# Tuning a nanobody against an archaeal nucleoside 2-deoxyribosyltransferase

The target is an archaeal nucleoside 2-deoxyribosyltransferase: MVKNIYLIHPIENLTQKEKDFLDDYVLELEAHGNRVHYPIRDVDQNQDGFKICLEHRKVIKEVKEVHIYWTKKSRGSLFDFGMAFSIGKKIVLINKNQVKRTKNKSYENLLLDLHDLSNKK

The starting nanobody, numbered sequentially along its chain, is: EVQLVESGGGLVQAGDSLRLSCTASGRDISSIVMAWFRQAPGKEREFVSVINVRRGRTDYADSVRGRFSISADSAKNTVYLQMNSLKPEDTAVYYCAVPRLGPRFSFRSGRIDYHWGQGTQVTVSS

Predicted structure:
């Protein structure tokens, strides 16, 4: 079954290696017939920030799942993650091998827990 | 610019196996995603299988999972589709394809762009 997917990823300061990973990931999903909202491709970053956030929220509400490439330094990714969590979307962490559990509470621990919940179905 | 040539199709009986080949030129398969599609008479092309050689990932349509296997030989720049336990419902023209990342703003327009091979006929008799 074809899925609509929203991909959370950083826009600013992506390395070429990160961009290549994201492009490959999107390509793989789209080759299977899924529709992927890929903000670096699909959102006009020159528009007003309020309009960008409204667009992100609208799409997150529409999609079946939210997939996230997590970095600690992306405030936009954290904001989108908060929206996806609040709406109750299924969260898939796509760079799990780069995200480590911490002894004390953290967004990383939350992401890993949410990812594990998505795998138990 | 990639060129794709499929081969290995033919007429077989239900339960038989067949291996299709897709040889690429113009691009190295170790750096691209390659897929198999099929089209039965009067139907639209449907997804069969995909391989991402760089990431070592494969996936399959539910109708072929467990029966078909996709693999690659980078030295020959060739992707294979091993088709086991063939059924009459598998009768189709099989195409290999290289998907392209959609253009800017493509989420709303919805079309995935592919570069297609010419296809190879597989016919499974009962």
């Amino acid at each position: 079954m074809v899925k609509n997917i929203y991909l959370i990823h950083p826009i600013e300061n992506l390395t070429q290696k990160e961009k290549d990973f994201l492009d490959d990931y999107v390509l793989e999903l789209e080759a299977h017939g899924n529709r992927v909202h890929y903000p670096i491709r699909d959102v006009d970053q020159n528009q007003d920030g309020f309009k960008i956030c409204l667009e992100h929220r609208k799409v997150i509400k529409e999609v079946k799942e939210v997939h996230i490439y997590w970095t600690k330094k992306s405030r936009g990714s954290l904001f989108d993650f908060g929206m996806a969590f609040s709406i109750g979307k299924k969260i898939v962490l796509i760079n799990k091998n780069q995200v480590k559990r911490t002894k004390n509470k953290s967004y990383e621990n939350l992401l890993l827990d949410l990812h594990d919940l998505s795998n138990k179905k | 610019e990639v060129q794709l040539v499929e081969s290995g199709g033919g007429l077989v009986q239900a339960g038989d196996s067949l291996r299709l080949s897709c040889t690429a030129s113009g691009r190295d398969i170790s750096s691209i995603v390659m897929a198999w599609f099929r089209q039965a008479p009067g139907k639209e092309r449907e997804f069969v299988s995909v391989i991402n050689v760089r990431r070592g990932r494969t996936d399959y349509a539910d109708s072929v999972r467990g029966r078909f296997s996709i693999s690659a030989d980078s030295a020959k720049n060739t992707v294979y589709l091993q088709m086991n336990s063939l059924k009459p419902e598998d009768t189709a023209v099989y195409y290999c394809a290289v998907p392209r990342l959609g253009p800017r703003f493509s989420f709303r327009s919805g079309r995935i762009d592919y570069h297609w091979g010419q296809g190879t006929q597989v016919t499974v008799s009962s």

All structures and binding outcomes here are computational predictions, not measurements.

## The CDR3 loop

The first trial is P99V. The binder's Pro99, in CDR3, rests against Leu27 and Ala31 on a target helix. The swap is predicted to weaken binding, so the starting design remains the parent sequence, the best so far and the basis for the next trial. The variant cannot be placed reliably on the target, leaving no contacts to interpret. Proline restrains the backbone, and losing it may loosen the loop.

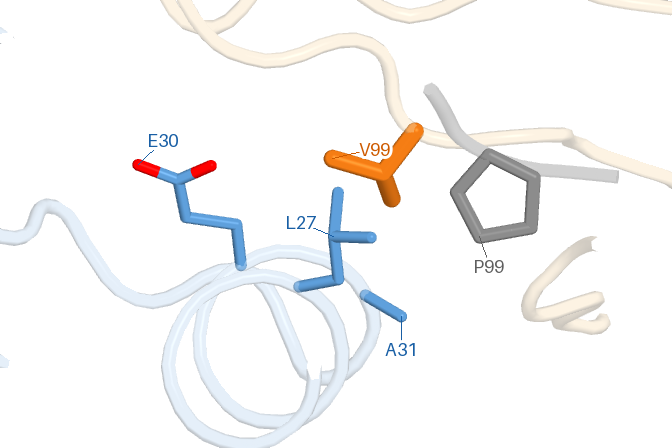
P99V beside target Leu27, Glu30 and Ala31, with the old side chain gray, the new one orange and target residues blue. Here and below, any dashes link polar atoms that lie close in one sampled model; some don't hold up in repeat predictions, and the text doesn't count them.

F105Y+F107Y adds a hydroxyl to two CDR3 rings. Phe105 lies along target Asp42, Val43 and Asp44, while Phe107 contacts target Arg35, Val36, His37, Asp42 and Val59. Computed binding is about the same, and the parent sequence stays. The tyrosines keep that packing, although the backbone hydrogen bonds from position 105 to Asp42 and from 107 to Arg35 disappear. The hydroxyls seem to be tolerated without offering a net benefit.

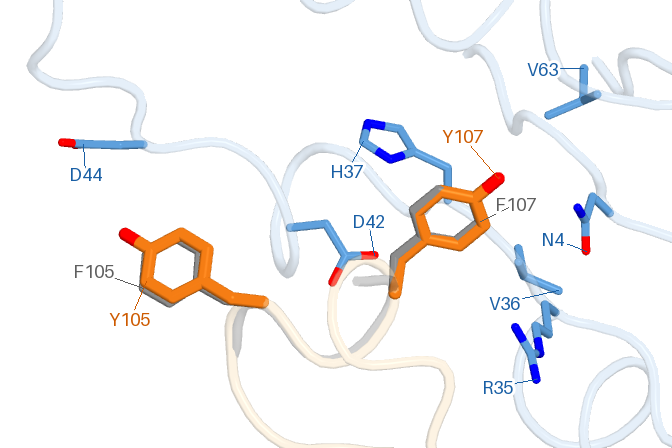
F105Y+F107Y with target residues including Arg35, His37, Asp42 and Asp44.

P99V+L101F pairs the first swap with a change at CDR3's Leu101, which touches target Asp23 and Val26, along the helix from Pro99's partners. Computed binding goes up, and this variant becomes the parent sequence. Val99 contacts target Leu27, Glu30 and Ala31. Phe101 keeps the leucine's partners and also reaches target Leu27, Tyr38 and Arg41, so the larger ring probably fills the space between them better. Since P99V alone is unfavorable, the gain appears to need Phe101, but whether valine helps in its company is untested.

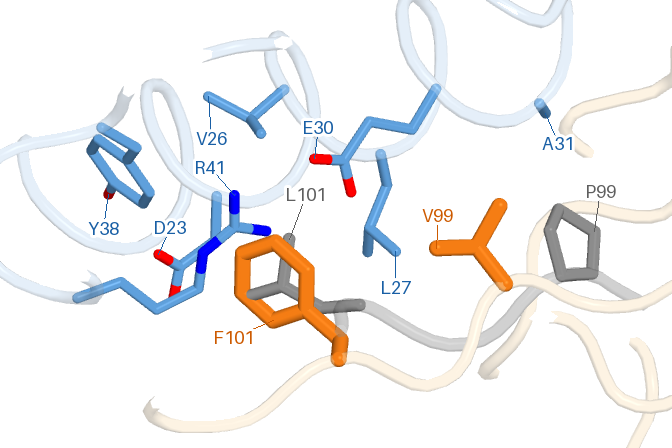
P99V+L101F among target Asp23, Val26, Leu27, Glu30, Ala31, Tyr38 and Arg41.

R108N removes a positive charge from CDR3. Arg108 forms a salt bridge with target Glu62 in the starting design, but now sits near the like charge of target Lys58. The swap is predicted to weaken binding and is dropped. Asn108 finds no consistent partner, and the binder shifts: its Val50 and Asp59 lose their packing against target His32, while its Arg55 gains target Phe21. Any relief from repulsion is apparently outweighed, though the local contacts do not show why.

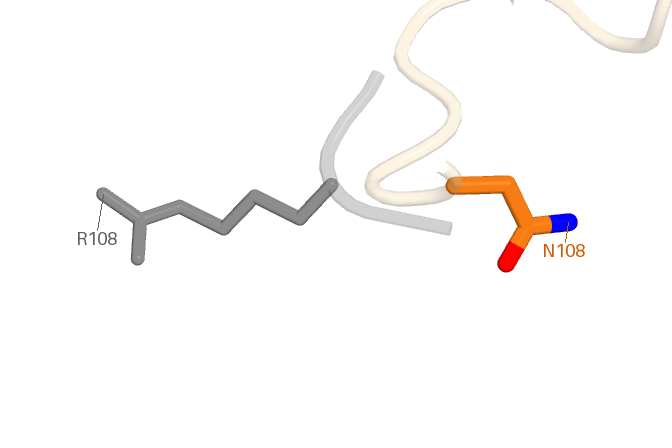
R108N, with the old binder laid onto the new pose and no target residue near enough to draw.

## CDR1 and the CDR3 side chains

V33L lengthens a CDR1 side chain that sits against target Leu27 and Ala31. Computed binding goes down sharply, so valine stays. No dependable arrangement of the complex emerges. Leucine is also hydrophobic, but it is longer and branches farther from the backbone, which suggests there is little spare room against the helix.

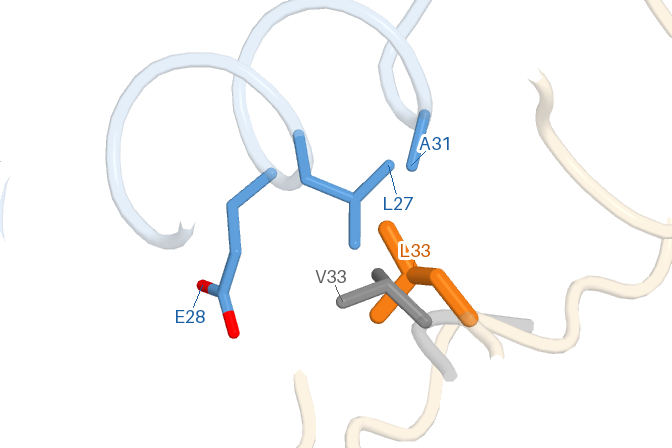
V33L next to target Leu27, Glu28 and Ala31.

F107W enlarges a CDR3 ring that, in the current parent sequence, touches target Val59 and the strand residue His37. The swap is predicted to weaken binding and is not kept. Trp107 retains both partners and adds target Asn4, Arg35 and Asp42, while the binder's Val33 loses target Ala31. The bulky ring may disturb how the rest of the binder sits. Touching more residues need not make a better interface.

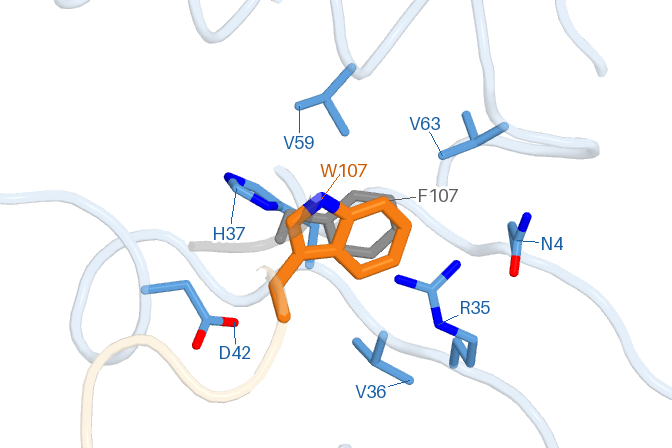
F107W with target residues including Asn4, Arg35, His37, Asp42 and Val59.

F101Y puts a hydroxyl on the CDR3 ring nestled among target Asp23, Val26, Leu27, Tyr38 and Arg41. A large fall in computed binding follows, and Phe101 is retained. The variant's position on the target is uncertain. A plausible reason is that the ring's tip has neither room nor a hydrogen-bond partner for the added polar group.

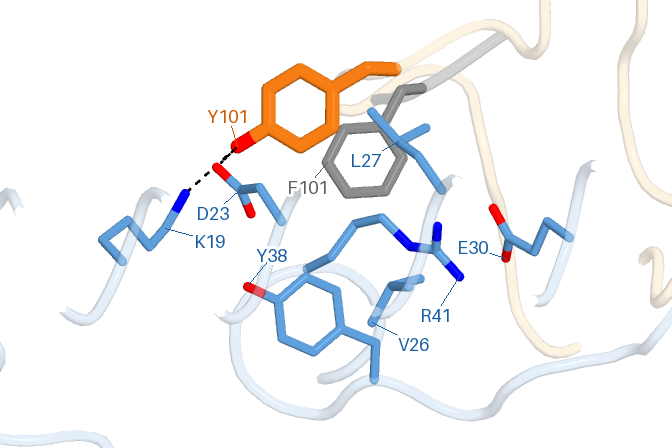
F101Y with target residues including Asp23, Val26, Leu27, Tyr38 and Arg41.

V99K+R104Y changes two CDR3 residues. Val99 touches target Leu27, Glu30 and Ala31, and Arg104 forms a salt bridge with target Glu30 while lying against the like-charged Arg41. Together the swaps are predicted to weaken binding greatly, and neither is carried forward. The complex is too uncertain to yield contacts. A charge on a largely nonpolar patch could be responsible, as could the loss of the salt bridge, and this trial cannot separate them.

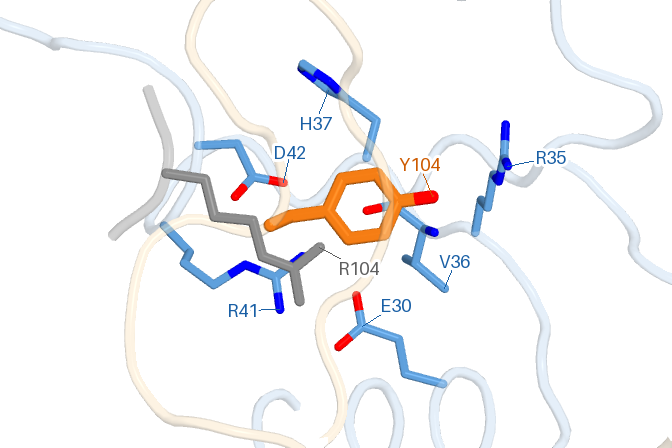
R104Y, laid onto the earlier design's pose, near target residues including Glu30, Arg41 and Asp42.

## Position 52 in CDR2

N52S shortens a CDR2 side chain that touches and hydrogen-bonds to target Glu28. Computed binding goes up substantially, and the swap joins the parent sequence. Ser52 hydrogen-bonds to both Asp24 and Glu28, one turn apart on the target helix. Nearby, the binder's Val33 gains Asp24 and its Val50 gains Glu28, although its Arg57 gives up a salt bridge to Glu28. The small hydroxyl side chain probably fits between the two acids and lets its neighbors settle against them.

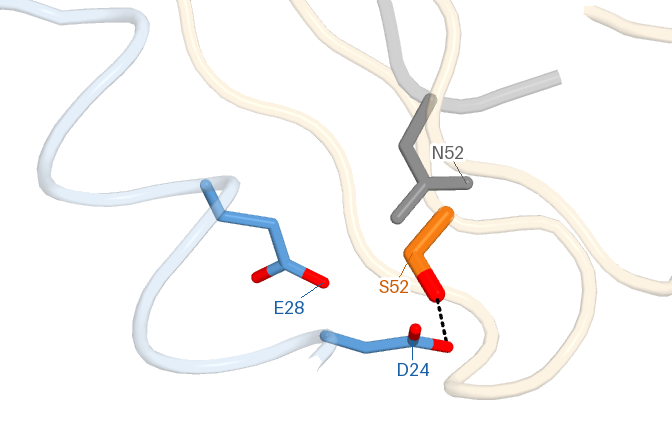
N52S with target Asp24 and Glu28.

S52K replaces that serine, and its hydrogen bonds to target Asp24 and Glu28, with a long, positively charged side chain. This is predicted to weaken binding severely, so Ser52 remains. No trustworthy binding geometry is found. Lysine complements the acids in charge, but it is probably too long for a site where even asparagine does worse than serine.

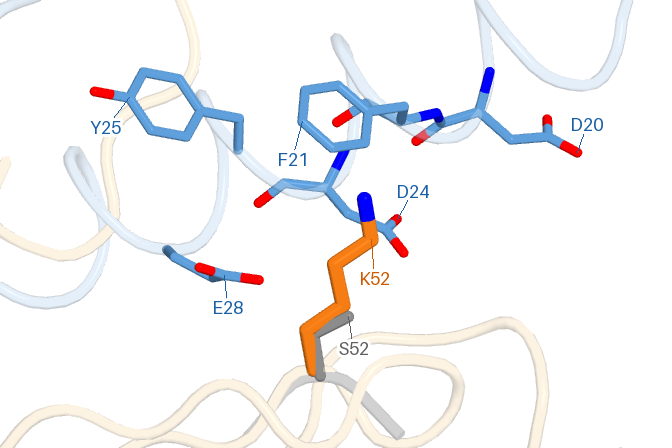
S52K, laid onto the earlier design's pose, with target Asp20, Phe21, Asp24, Tyr25 and Glu28.

## CDR3 beside target Leu27

R100I alters a CDR3 residue that only grazes target Leu27. The swap is predicted to strengthen binding and enters the parent sequence. Ile100 makes just as little contact, so direct packing does not explain the gain. Elsewhere, the binder's Arg111 gains a salt bridge with target Asp42, and its Ser52 now presses against target Asp24. The branched isoleucine may act indirectly, by favoring a useful loop shape.

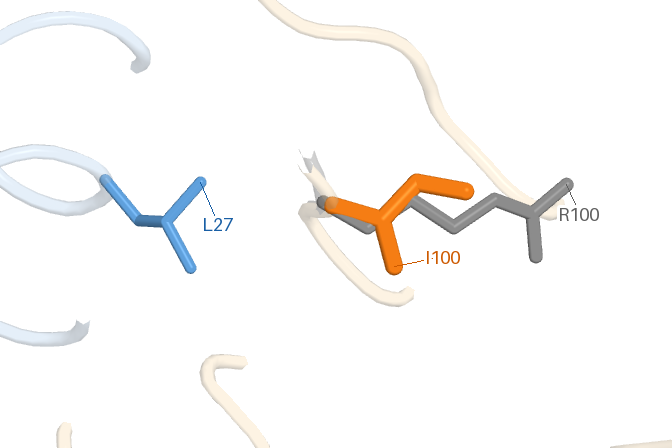
R100I beside target Leu27.

F101R puts a charged side chain in place of the binder ring that contacts target Asp23, Val26, Leu27, Tyr38 and Arg41. Computed binding goes down steeply, and the parent sequence is unchanged. Arg101 forms a salt bridge with Asp23 and still touches Arg41, but loses Val26, Leu27 and Tyr38. The bridge from binder Arg111 to target Asp42 also disappears. Together with F101Y, this suggests that the site favors nonpolar packing, which a new charge pair cannot replace.

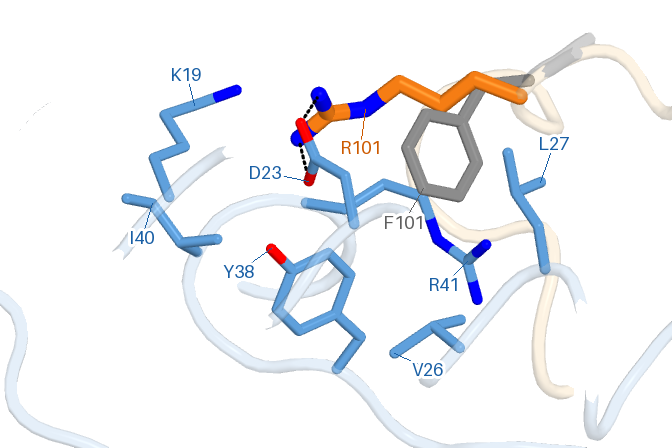
F101R with target residues including Asp23, Val26, Leu27, Tyr38 and Arg41.

## Along the target's acidic helix

R54N changes CDR2's Arg54, which lies against target Asp20 and Asp24 and forms a salt bridge with the latter. Predicted binding is much weaker, and the swap is discarded. The variant has no well-defined placement. Asparagine is short and neutral, so it likely lacks both the reach and the charge to engage these acids.

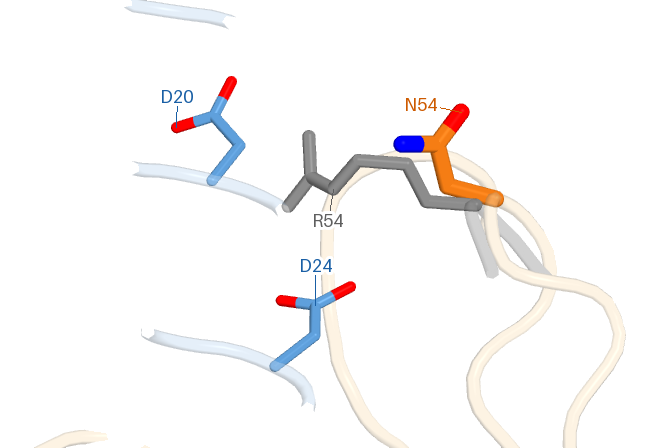
R54N, laid onto the earlier design's pose, with target Asp20 and Asp24.

V33Y+I112L combines swaps in CDR1 and CDR3. Val33 now touches target Asp24 and Leu27, and Ile112 touches target Glu30. Computed binding drops far below that of the parent sequence, which stays as it is. New contacts cannot be assigned with confidence. Crowding by tyrosine would agree with the V33L result, but I112L is never tried alone and may contribute.

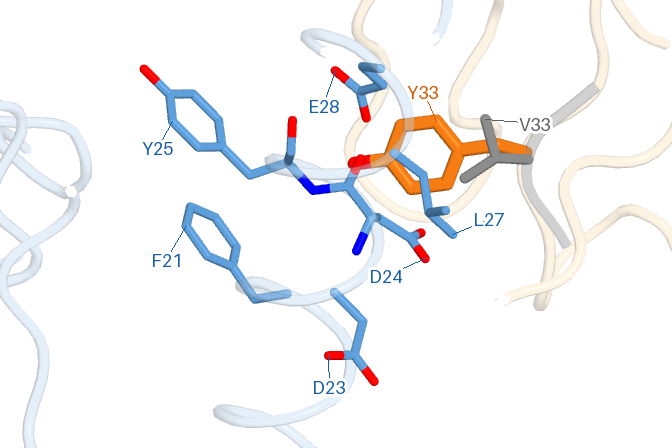
V33Y, laid onto the earlier design's pose, with target residues including Asp24, Leu27 and Glu28.

R55D reverses a charge in CDR2, where Arg55 stretches across target Phe21, Asp24 and Tyr25 and forms a salt bridge with Glu28. The swap is predicted to weaken binding drastically and is not adopted. The prediction settles on no reliable complex. Aspartate would probably be repelled by the target's acids, and it cannot supply arginine's long packing surface.

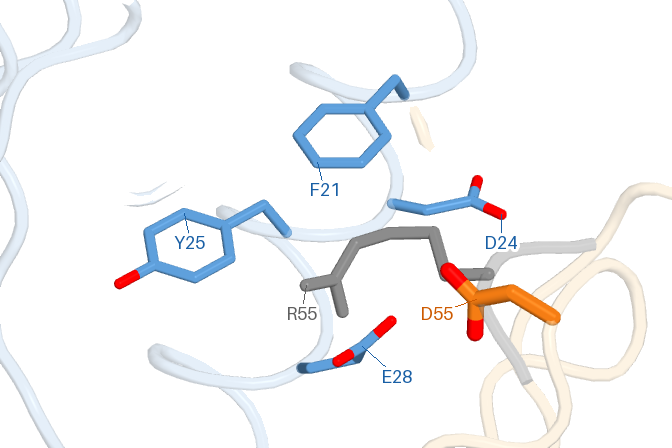
R55D, laid onto the earlier design's pose, with target Phe21, Asp24, Tyr25 and Glu28.

## The whole interface

The best design carries N52S+P99V+R100I+L101F, with a confidently modelled interface and computed binding far above that of the start. Its sequence is: EVQLVESGGGLVQAGDSLRLSCTASGRDISSIVMAWFRQAPGKEREFVSVISVRRGRTDYADSVRGRFSISADSAKNTVYLQMNSLKPEDTAVYYCAVVIFGPRFSFRSGRIDYHWGQGTQVTVSS

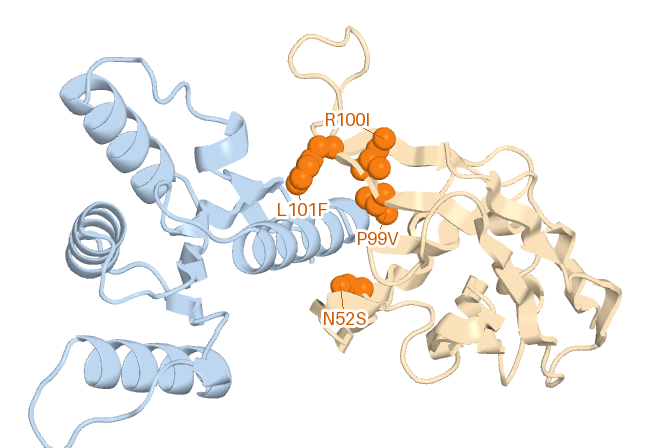
The final complex, with the target pale blue, the binder pale orange and side chains that differ from the start as orange spheres.

The predictions favor a binder that covers the target's helical stretch from Asp20 to His32. Against its acids, CDR2 does best with a small hydrogen-bond donor at position 52 and long, positive arginines at 54 and 55. Around target Leu27, the favored binder residues are nonpolar: a compact valine at 33 and phenylalanine at 101, accompanied by Val99. Isoleucine at 100 seems to help indirectly. The binder's Phe47 and Asp59 meet target His32, its Ile112 meets Glu30, and its Arg111 pairs with Asp42, though no trial isolates these contacts.

The predictions argue against extra bulk at binder positions 33 and 52, tryptophan at 107, a polar or charged tip at 101, and the tested replacements of arginine at 54, 55 and 108. On this surface, a complementary charge appears useful only where the side chain also fits and preserves the surrounding packing.